# Side-chain changes in a minibinder for ferredoxin

The target is ferredoxin: MIRLLMHSFDGTPHPLQGNEGQSVLDVAVQAGVAGIDGDCGGQLTCATCHVIVDPEWRDRLPPPVADETDMLDFAATPAGPGSRLACQLRLSMALDGLSLRLPRSQY

The starting binder is: GKVKVFSLQLPFKRGPKPRIHLEVWREGGIFFAEIELSKGLRRSEAREKVEKFREKRIKVLQKRGVSLEDAERLVRELERAVERLQ

Co-folded model of the target and the binder:
């Protein structure tokens, strides 16, 4: 089990758990966390799984590929430092304890 | 065969999710668009969403090798399709 902590925009914490290989999006949707949808199912054709990774974790993630960076331009909440698409973040033991927050809106 | 250059779903807050799906393809040096607009999508909502991201769509298409002229033509095709909604 890989643990992660996701904060809603209002600051509400959601401690989540998932298995290695699941995406952050998979875990959040399975747990019913409001504020994250992933309309395209991780195909990098939408930006509705936008998350903001907490600063201490940003350098521990693989860098986004160009397609992810391009798609973040279409996020309803403008992307900034630490912005990622949750479908592109795969759980691994190296990311146990990952913390991140939801933006104001996905729409 | 044709090669996919770009695909974008512009989502809407309410469900069932009306959406705009734009796919841009290249075949034989020619870029063309396939556009899908969900049933029940209203023109005013679609127009607002399309305009909000107009410049970003042109920018991404140019990064993918589409000339400015072709990128503007493809975006105008999307805008025209939106204007045919009710």
């Amino acid at each position: 089990m890989i643990r992660l902590l996701m904060h809603s925009f209002d600051g509400t914490p959601h401690p989540l758990q998932g298995n290695e290989g699941q995406s952050v999006l998979d875990v959040a949707v399975q747990a019913g966390v409001a504020g994250i949808d992933g309309d395209c199912g991780g195909q990098l054709t939408c930006a509705t799984c936008h998350v903001i990774v907490d600063p201490e974790w940003r350098d521990r993630l693989p860098p986004p590929v160009a397609d992810e960076t391009d798609m973040l331009d279409f996020a309803a909440t403008p992307a900034g430092p630490g912005s990622r698409l949750a479908c592109q973040l795969r759980l691994s033991m190296a990311l146990d304890g990952l913390s991140l927050r939801l933006p104001r809106s996905q729409y | 065969g044709k090669v996919k250059v770009f695909s974008l779903q512009l989502p809407f807050k309410r469900g069932p999710k009306p959406r705009i799906h734009l796919e841009v393809w290249r075949e034989g040096g020619i870029f063309f668009a396939e556009i899908e607009l969900s049933k029940g999508l209203r023109r005013s909502e679609a127009r607002e969403k399309v305009e909000k991201f107009r410049e970003k769509r042109i920018k991404v298409l140019q990064k993918r090798g589409v000339s400015l002229e072709d990128a503007e033509r493809l975006v105008r095709e999307l805008e025209r399709a939106v204007e045919r909604l009710q």

Nothing here is measured; every structure and every effect on binding is predicted.

## Proline 11 to tryptophan

The binder's Pro11, on its first strand, rests against the target's Thr48 and Tyr107. Does tryptophan here hold ferredoxin more firmly than the starting design, our first reference?

No, far less firmly, by prediction. The variant cannot be placed reliably on the target, perhaps because the large indole does not fit where the compact proline sits. Proline stays.

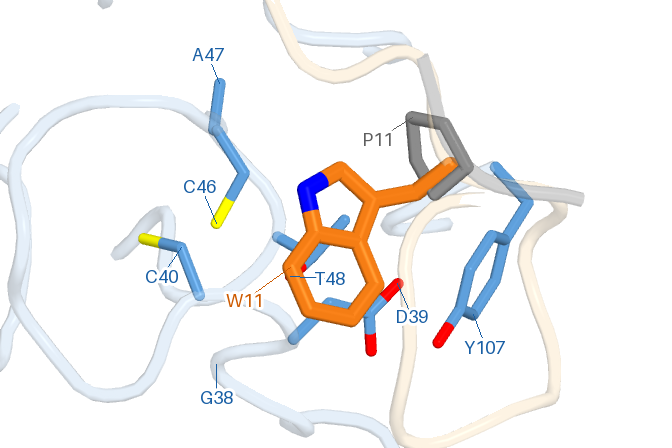
Proline 11 (gray) to tryptophan (orange), laid onto the earlier pose, with target residues including Asp39, Thr48 and Tyr107 in blue. These views use one predicted model apiece and draw its polar contacts as dashes; the text follows the consensus of the predictions, so the two can differ.

## Lysine 52 to tryptophan

Lys52, on the binder's first helix, only grazes the target's Ala76. How would tryptophan change the interaction?

It is predicted to weaken it greatly, so lysine stays. No dependable complex emerges. Tryptophan may be too bulky here, though so faint an original contact explains little.

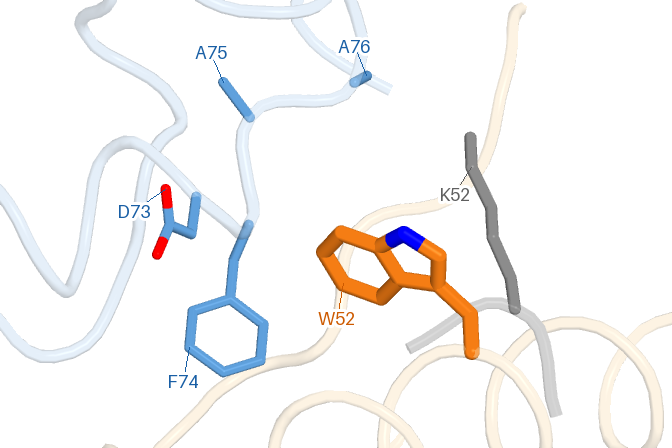
Lysine 52 to tryptophan, near the target's Asp73 through Ala76.

## Lysine 56 to threonine

On the same helix, Lys56 lies against the target's Asp73 and Phe74 and hydrogen-bonds to the Asp73 backbone. True or false: with threonine, the design no longer binds as well as the reference?

True; it is expected to bind far less well, and lysine stays. The binder's placement becomes uncertain. Short, branched threonine probably lacks the necessary reach, and it also suits helices poorly.

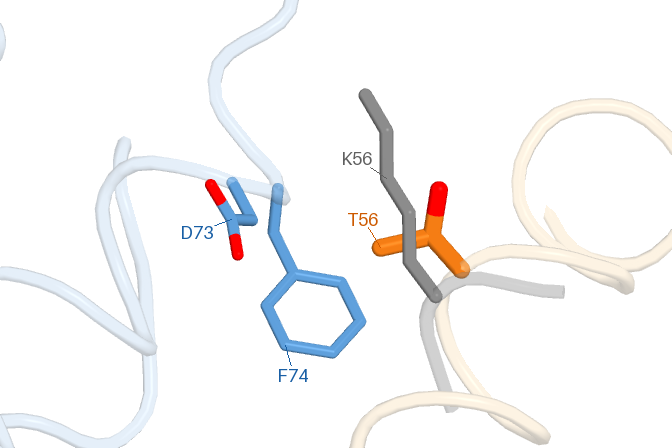
Lysine 56 to threonine, beside the target's Asp73 and Phe74.

## Glutamine 9 to isoleucine

Gln9, on the binder's first strand, touches the target's Cys40 and hydrogen-bonds to Thr45, with a backbone-to-backbone bond there as well. What is the net effect of isoleucine?

A predicted gain, and this variant becomes the reference. The backbone bond survives, the other Gln9 contacts go, and the binder's Pro11 now meets the target's Asp39. Isoleucine favors strands, so it may steady the backbone pairing.

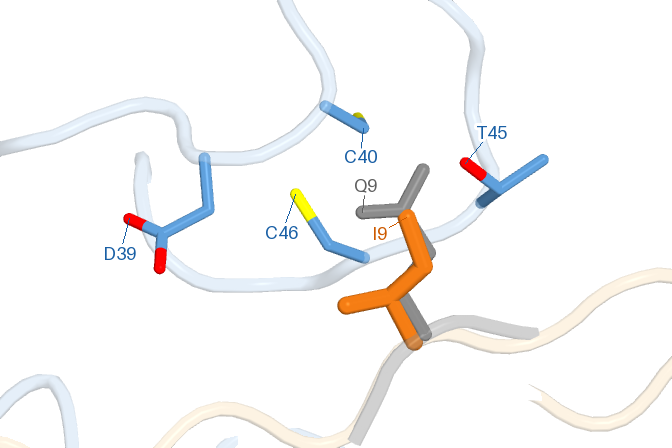
Glutamine 9 to isoleucine, with the target's Asp39, Cys40, Thr45 and Cys46.

## Glycine 15 to proline

Gly15 sits in a binder loop and makes no lasting contact with ferredoxin. Could proline there leave the target more firmly bound?

Yes, the modelled hold is firmer, and the change is carried forward. Proline makes no lasting contact either, but the binder's Lys49 gains a hydrogen bond to the backbone of the target's Tyr107. A stiffer loop plausibly helps position other residues.

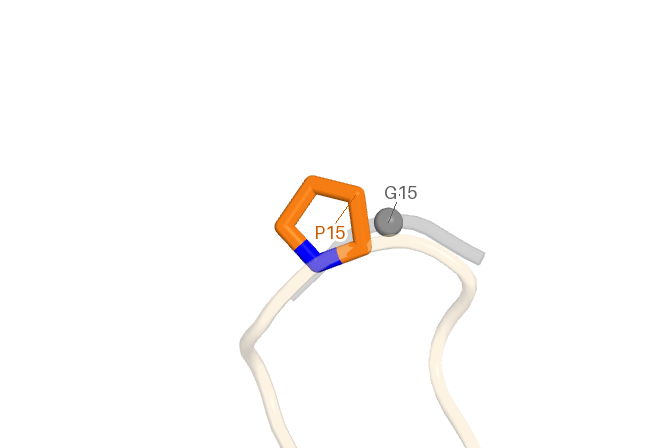
Glycine 15 to proline, with no target residue near enough to draw.

## Leucine 8 to tyrosine

Leu8, on the binder's first strand, nestles against the target's Met71 and Phe74. What would tyrosine do to the interaction?

Weaken it, according to the prediction, so leucine stays. Tyrosine keeps the same partners, but the binder's Lys17 stops leaning on the target's Tyr107, and the binder's Lys52 loses a hydrogen bond it now makes in the reference, to the backbone of target Ala76. The larger, more polar ring may shift the binder.

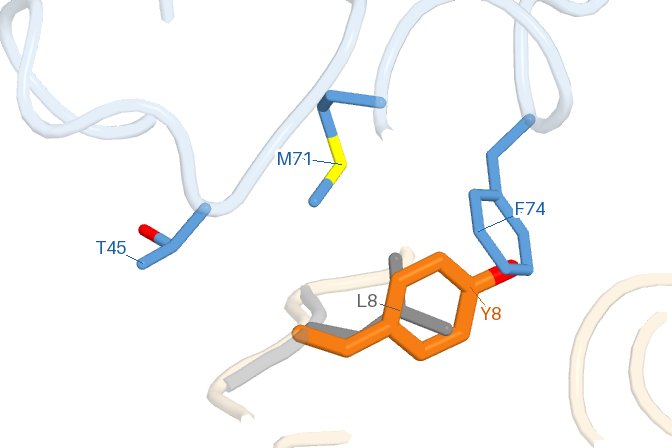
Leucine 8 to tyrosine, with the target's Thr45, Met71 and Phe74.

## Phenylalanine 12 to histidine

The binder's loop residue Phe12 merely brushes the target's Tyr107. Is it true that histidine here makes a weaker binder?

It is, and the predicted loss is large; phenylalanine stays. Histidine still brushes Tyr107, but the binder's Lys49 and Lys52 lose their hydrogen bonds to the target's backbone. The local contact does not explain this; the nonpolar ring may support the binder's own shape.

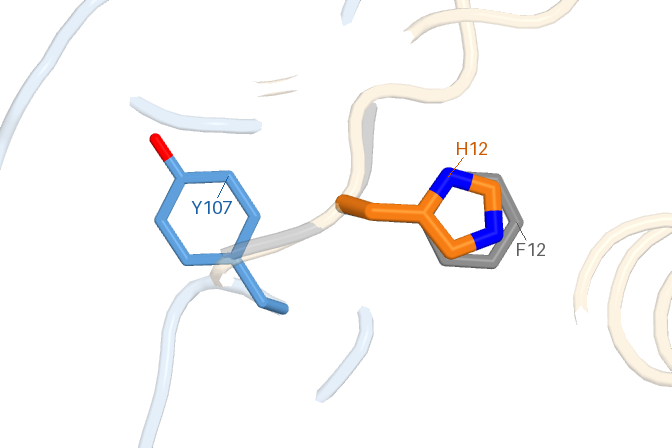
Phenylalanine 12 to histidine, near the target's Tyr107.

## Isoleucine 9 to tyrosine

In the current reference, the binder's Ile9 touches the target's Cys40 and pairs with the backbone of Thr45. Where does tyrosine leave binding overall?

At a computed net loss, so isoleucine stays. Tyrosine preserves the backbone bond but leans on Thr45 in place of Cys40, while the binder's Phe6 parts from the target's Met71. A compact, branched side chain seems to fit better.

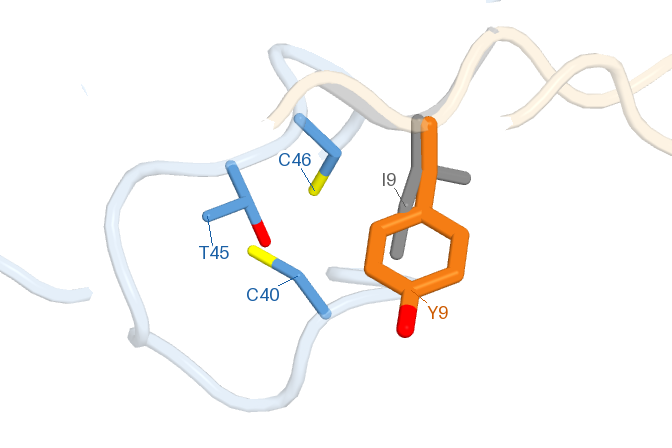
Isoleucine 9 to tyrosine, with the target's Cys40, Thr45 and Cys46.

## Proline 11 to isoleucine

The binder's Pro11 now sits among the target's Asp39, Thr48 and Tyr107. Do you think isoleucine gives a firmer grip?

The predicted grip is much looser, and proline stays. Isoleucine retains Asp39 and Tyr107 but loses Thr48. Together with the tryptophan round, this suggests that proline's shape or backbone restraint matters more than nonpolar bulk.

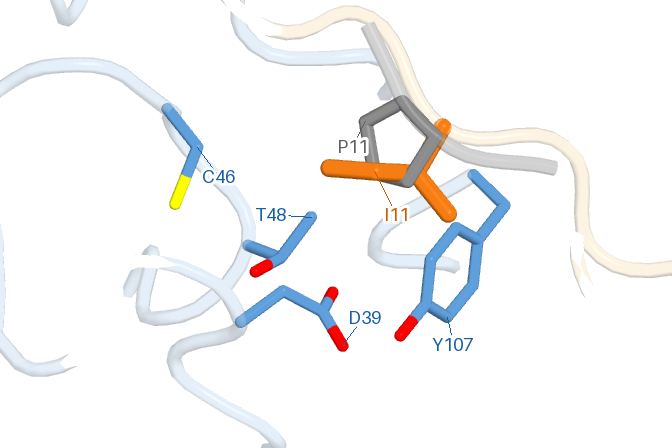
Proline 11 to isoleucine, among the target's Asp39, Cys46, Thr48 and Tyr107.

## Lysine 63 to arginine

Lys63, on the binder's first helix, forms a salt bridge with the target's Asp70. How would arginine affect the interaction?

Little if at all, by prediction, and the reference stands. Arginine bridges to the target's Asp73 as well as Asp70, while the binder's Lys17 loses its packing against target Tyr107. An added salt bridge may bring little because water competes for charged groups.

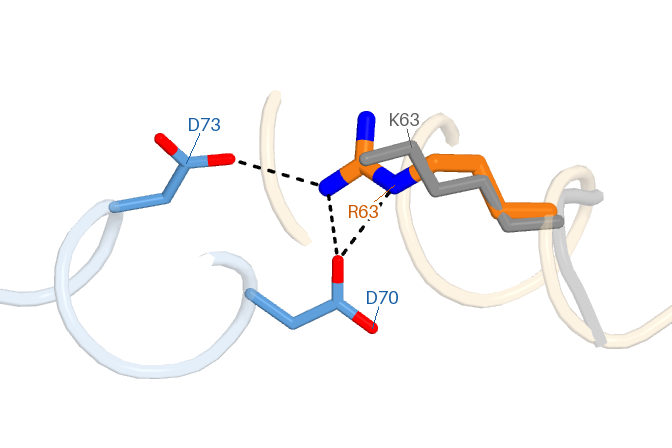
Lysine 63 to arginine, with the target's Asp70 and Asp73.

## Lysine 52 to phenylalanine

The reference's Lys52 hydrogen-bonds to the backbone of the target's Ala76. True or false: phenylalanine here weakens binding?

False; it is expected to bind about as well, though lysine is kept. The ring only skims Ala76. The binder's Lys49 loses its bond to target Tyr107, while its Ile9 gains packing against target Thr45. These hydrogen bonds look dispensable. Tryptophan is larger and is tested on a different reference, either of which might explain the contrast.

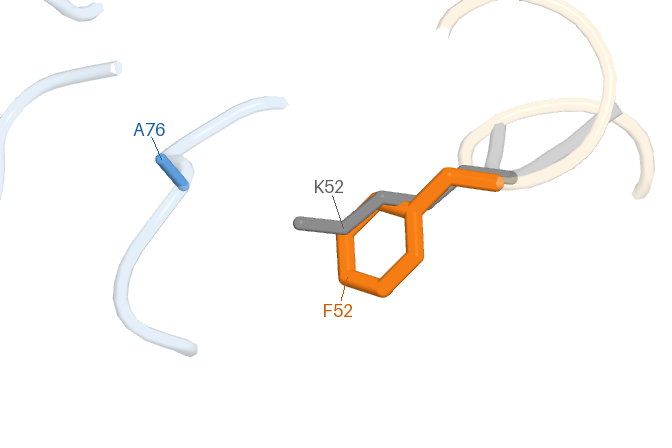
Lysine 52 to phenylalanine, near the target's Ala76.

## Phenylalanine 53 to serine

Phe53, on the binder's first helix, presses against the target's Phe74. What is the net result of shrinking it to serine?

Essentially no predicted effect, and the reference stands. Serine still reaches Phe74, although the binder's Phe6 loses the target's Met71, and its Lys17 and Lys49 give up contacts with target Tyr107. The contacts do not explain why this costs so little.

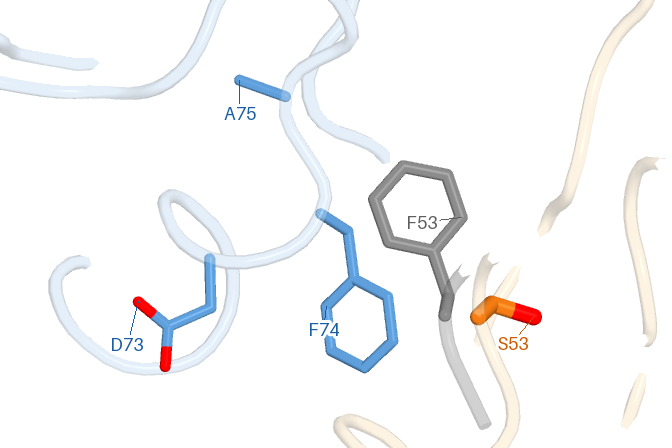
Phenylalanine 53 to serine, with the target's Asp73, Phe74 and Ala75.

## Arginine 57 to isoleucine

A helical turn farther on, the binder's Arg57 also lies against the target's Phe74. Does isoleucine hold the target more firmly?

No, about as firmly in the prediction, so arginine stays. Isoleucine keeps the Phe74 contact, which suggests that arginine contributes through its carbon chain more than its charge.

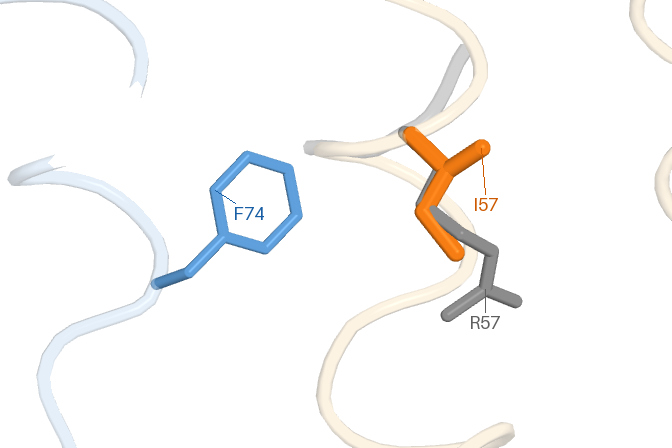
Arginine 57 to isoleucine, beside the target's Phe74.

## Valine 60 to lysine

Val60, on that same binder helix, fits against the target's Asp70 and Phe74. How would lysine alter the interaction?

It would weaken it sharply, as modelled, and valine stays. Lysine touches the same residues, but the binder's Arg64 loses its salt bridge to Asp70, and its Phe6 leaves the target's Met71. Even beside an aspartate, a long, charged chain probably crowds a spot suited to a small nonpolar one.

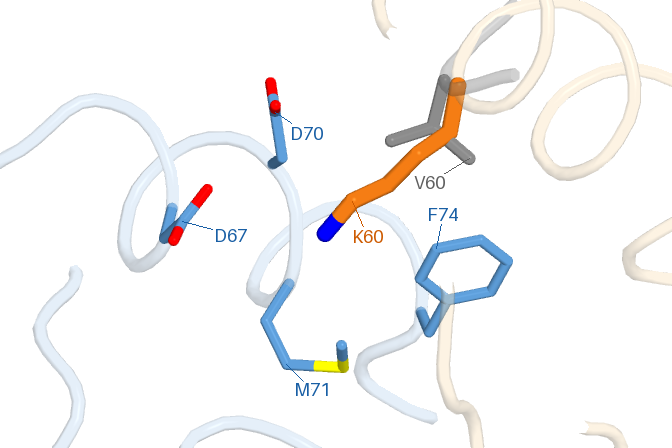
Valine 60 to lysine, with the target's Asp67, Asp70, Met71 and Phe74.

## Lysine 17 to tyrosine

From a binder loop, Lys17 forms salt bridges with the target's Asp37 and Asp39, and both hydrogen-bonds to and rests on Tyr107. True or false: tyrosine falls short of the reference?

True, by a wide predicted margin, so lysine stays. Tyrosine finds no lasting partner, and the binder's Phe6 loses the target's Met71. This acidic patch apparently calls for a flexible, positive side chain.

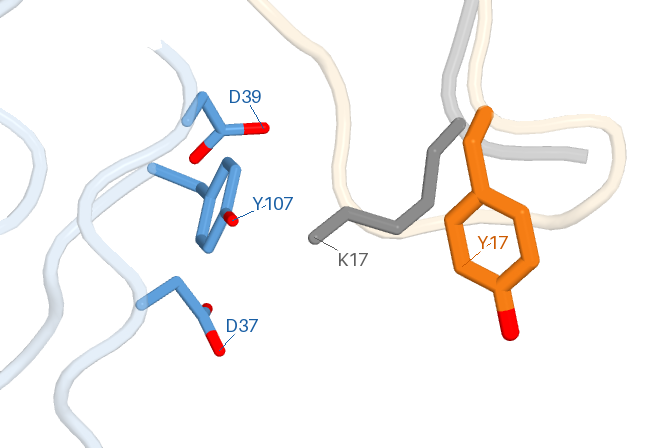
Lysine 17 to tyrosine, with the target's Asp37, Asp39 and Tyr107.

## Lysine 56 to methionine

The binder's Lys56 still lies along the target's Asp73 and Phe74, bonding to the Asp73 backbone. On balance, what does methionine do?

Predicted binding hardly moves, and lysine is kept. Methionine drops the hydrogen bond but preserves the packing. Set beside threonine, albeit on an earlier reference, this suggests that length and helix compatibility matter more than charge.

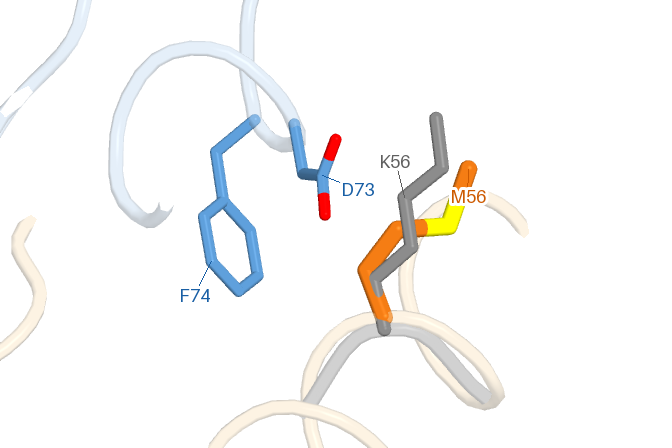
Lysine 56 to methionine, beside the target's Asp73 and Phe74.

## Serine 7 to glutamate

Ser7, on the binder's first strand, touches the target's Thr45. Would you expect glutamate to leave ferredoxin more firmly bound?

The prediction says yes, and this variant becomes the reference. Glutamate keeps the Thr45 contact, and the binder's Ile9 now settles against Thr45 too. No new salt bridge appears, so the gain may come from a better-seated strand.

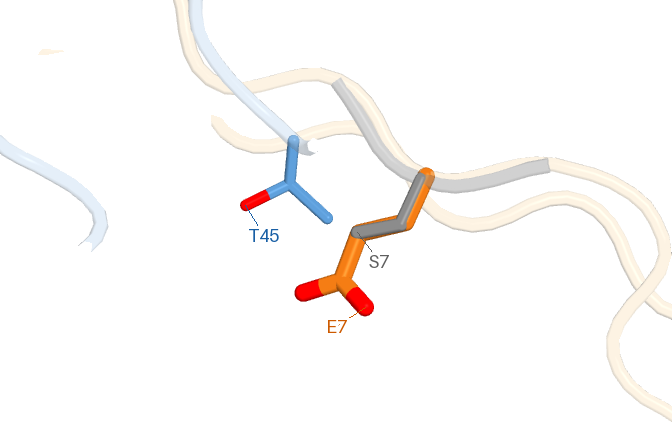
Serine 7 to glutamate, beside the target's Thr45.

## What ferredoxin wants from a binder

The best design overall combines glutamine 9 to isoleucine, glycine 15 to proline and serine 7 to glutamate: GKVKVFELILPFKRPPKPRIHLEVWREGGIFFAEIELSKGLRRSEAREKVEKFREKRIKVLQKRGVSLEDAERLVRELERAVERLQ

It is predicted to bind far better than the start, with a confidently modelled interface.

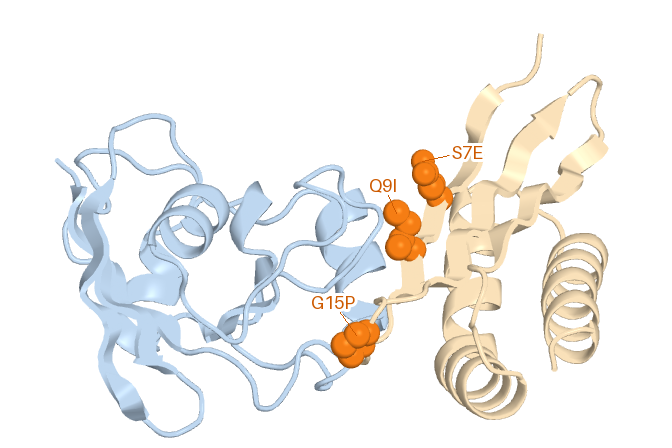
The final complex, with ferredoxin pale blue, the binder pale orange and the changed side chains as orange spheres.

The predictions favor a binder strand paired with the backbone of the target's Thr45, carrying glutamate at 7, isoleucine at 9, leucine at 8 against the target's Met71 and Phe74, and proline at 11 against its Asp39, Thr48 and Tyr107. In the following binder loop, they favor phenylalanine at 12, proline at 15 and lysine at 17, facing the target's Asp37 and Asp39.

On the binder's helix, they favor a long, unbranched side chain at 56 and compact valine at 60 against the target's Phe74. Positive residues at 59, 63 and 64 meet the target's Asp73, Asp70 and Asp67, though the need for those charges is untested. Binder positions 53 and 57 appear more forgiving.

They argue against tyrosine at binder positions 8, 9 or 17, tryptophan at 11 or 52, isoleucine at 11, histidine at 12, threonine at 56 and lysine at 60. Acidic as this surface is, the predictions favor a good fit over simply adding positive charge.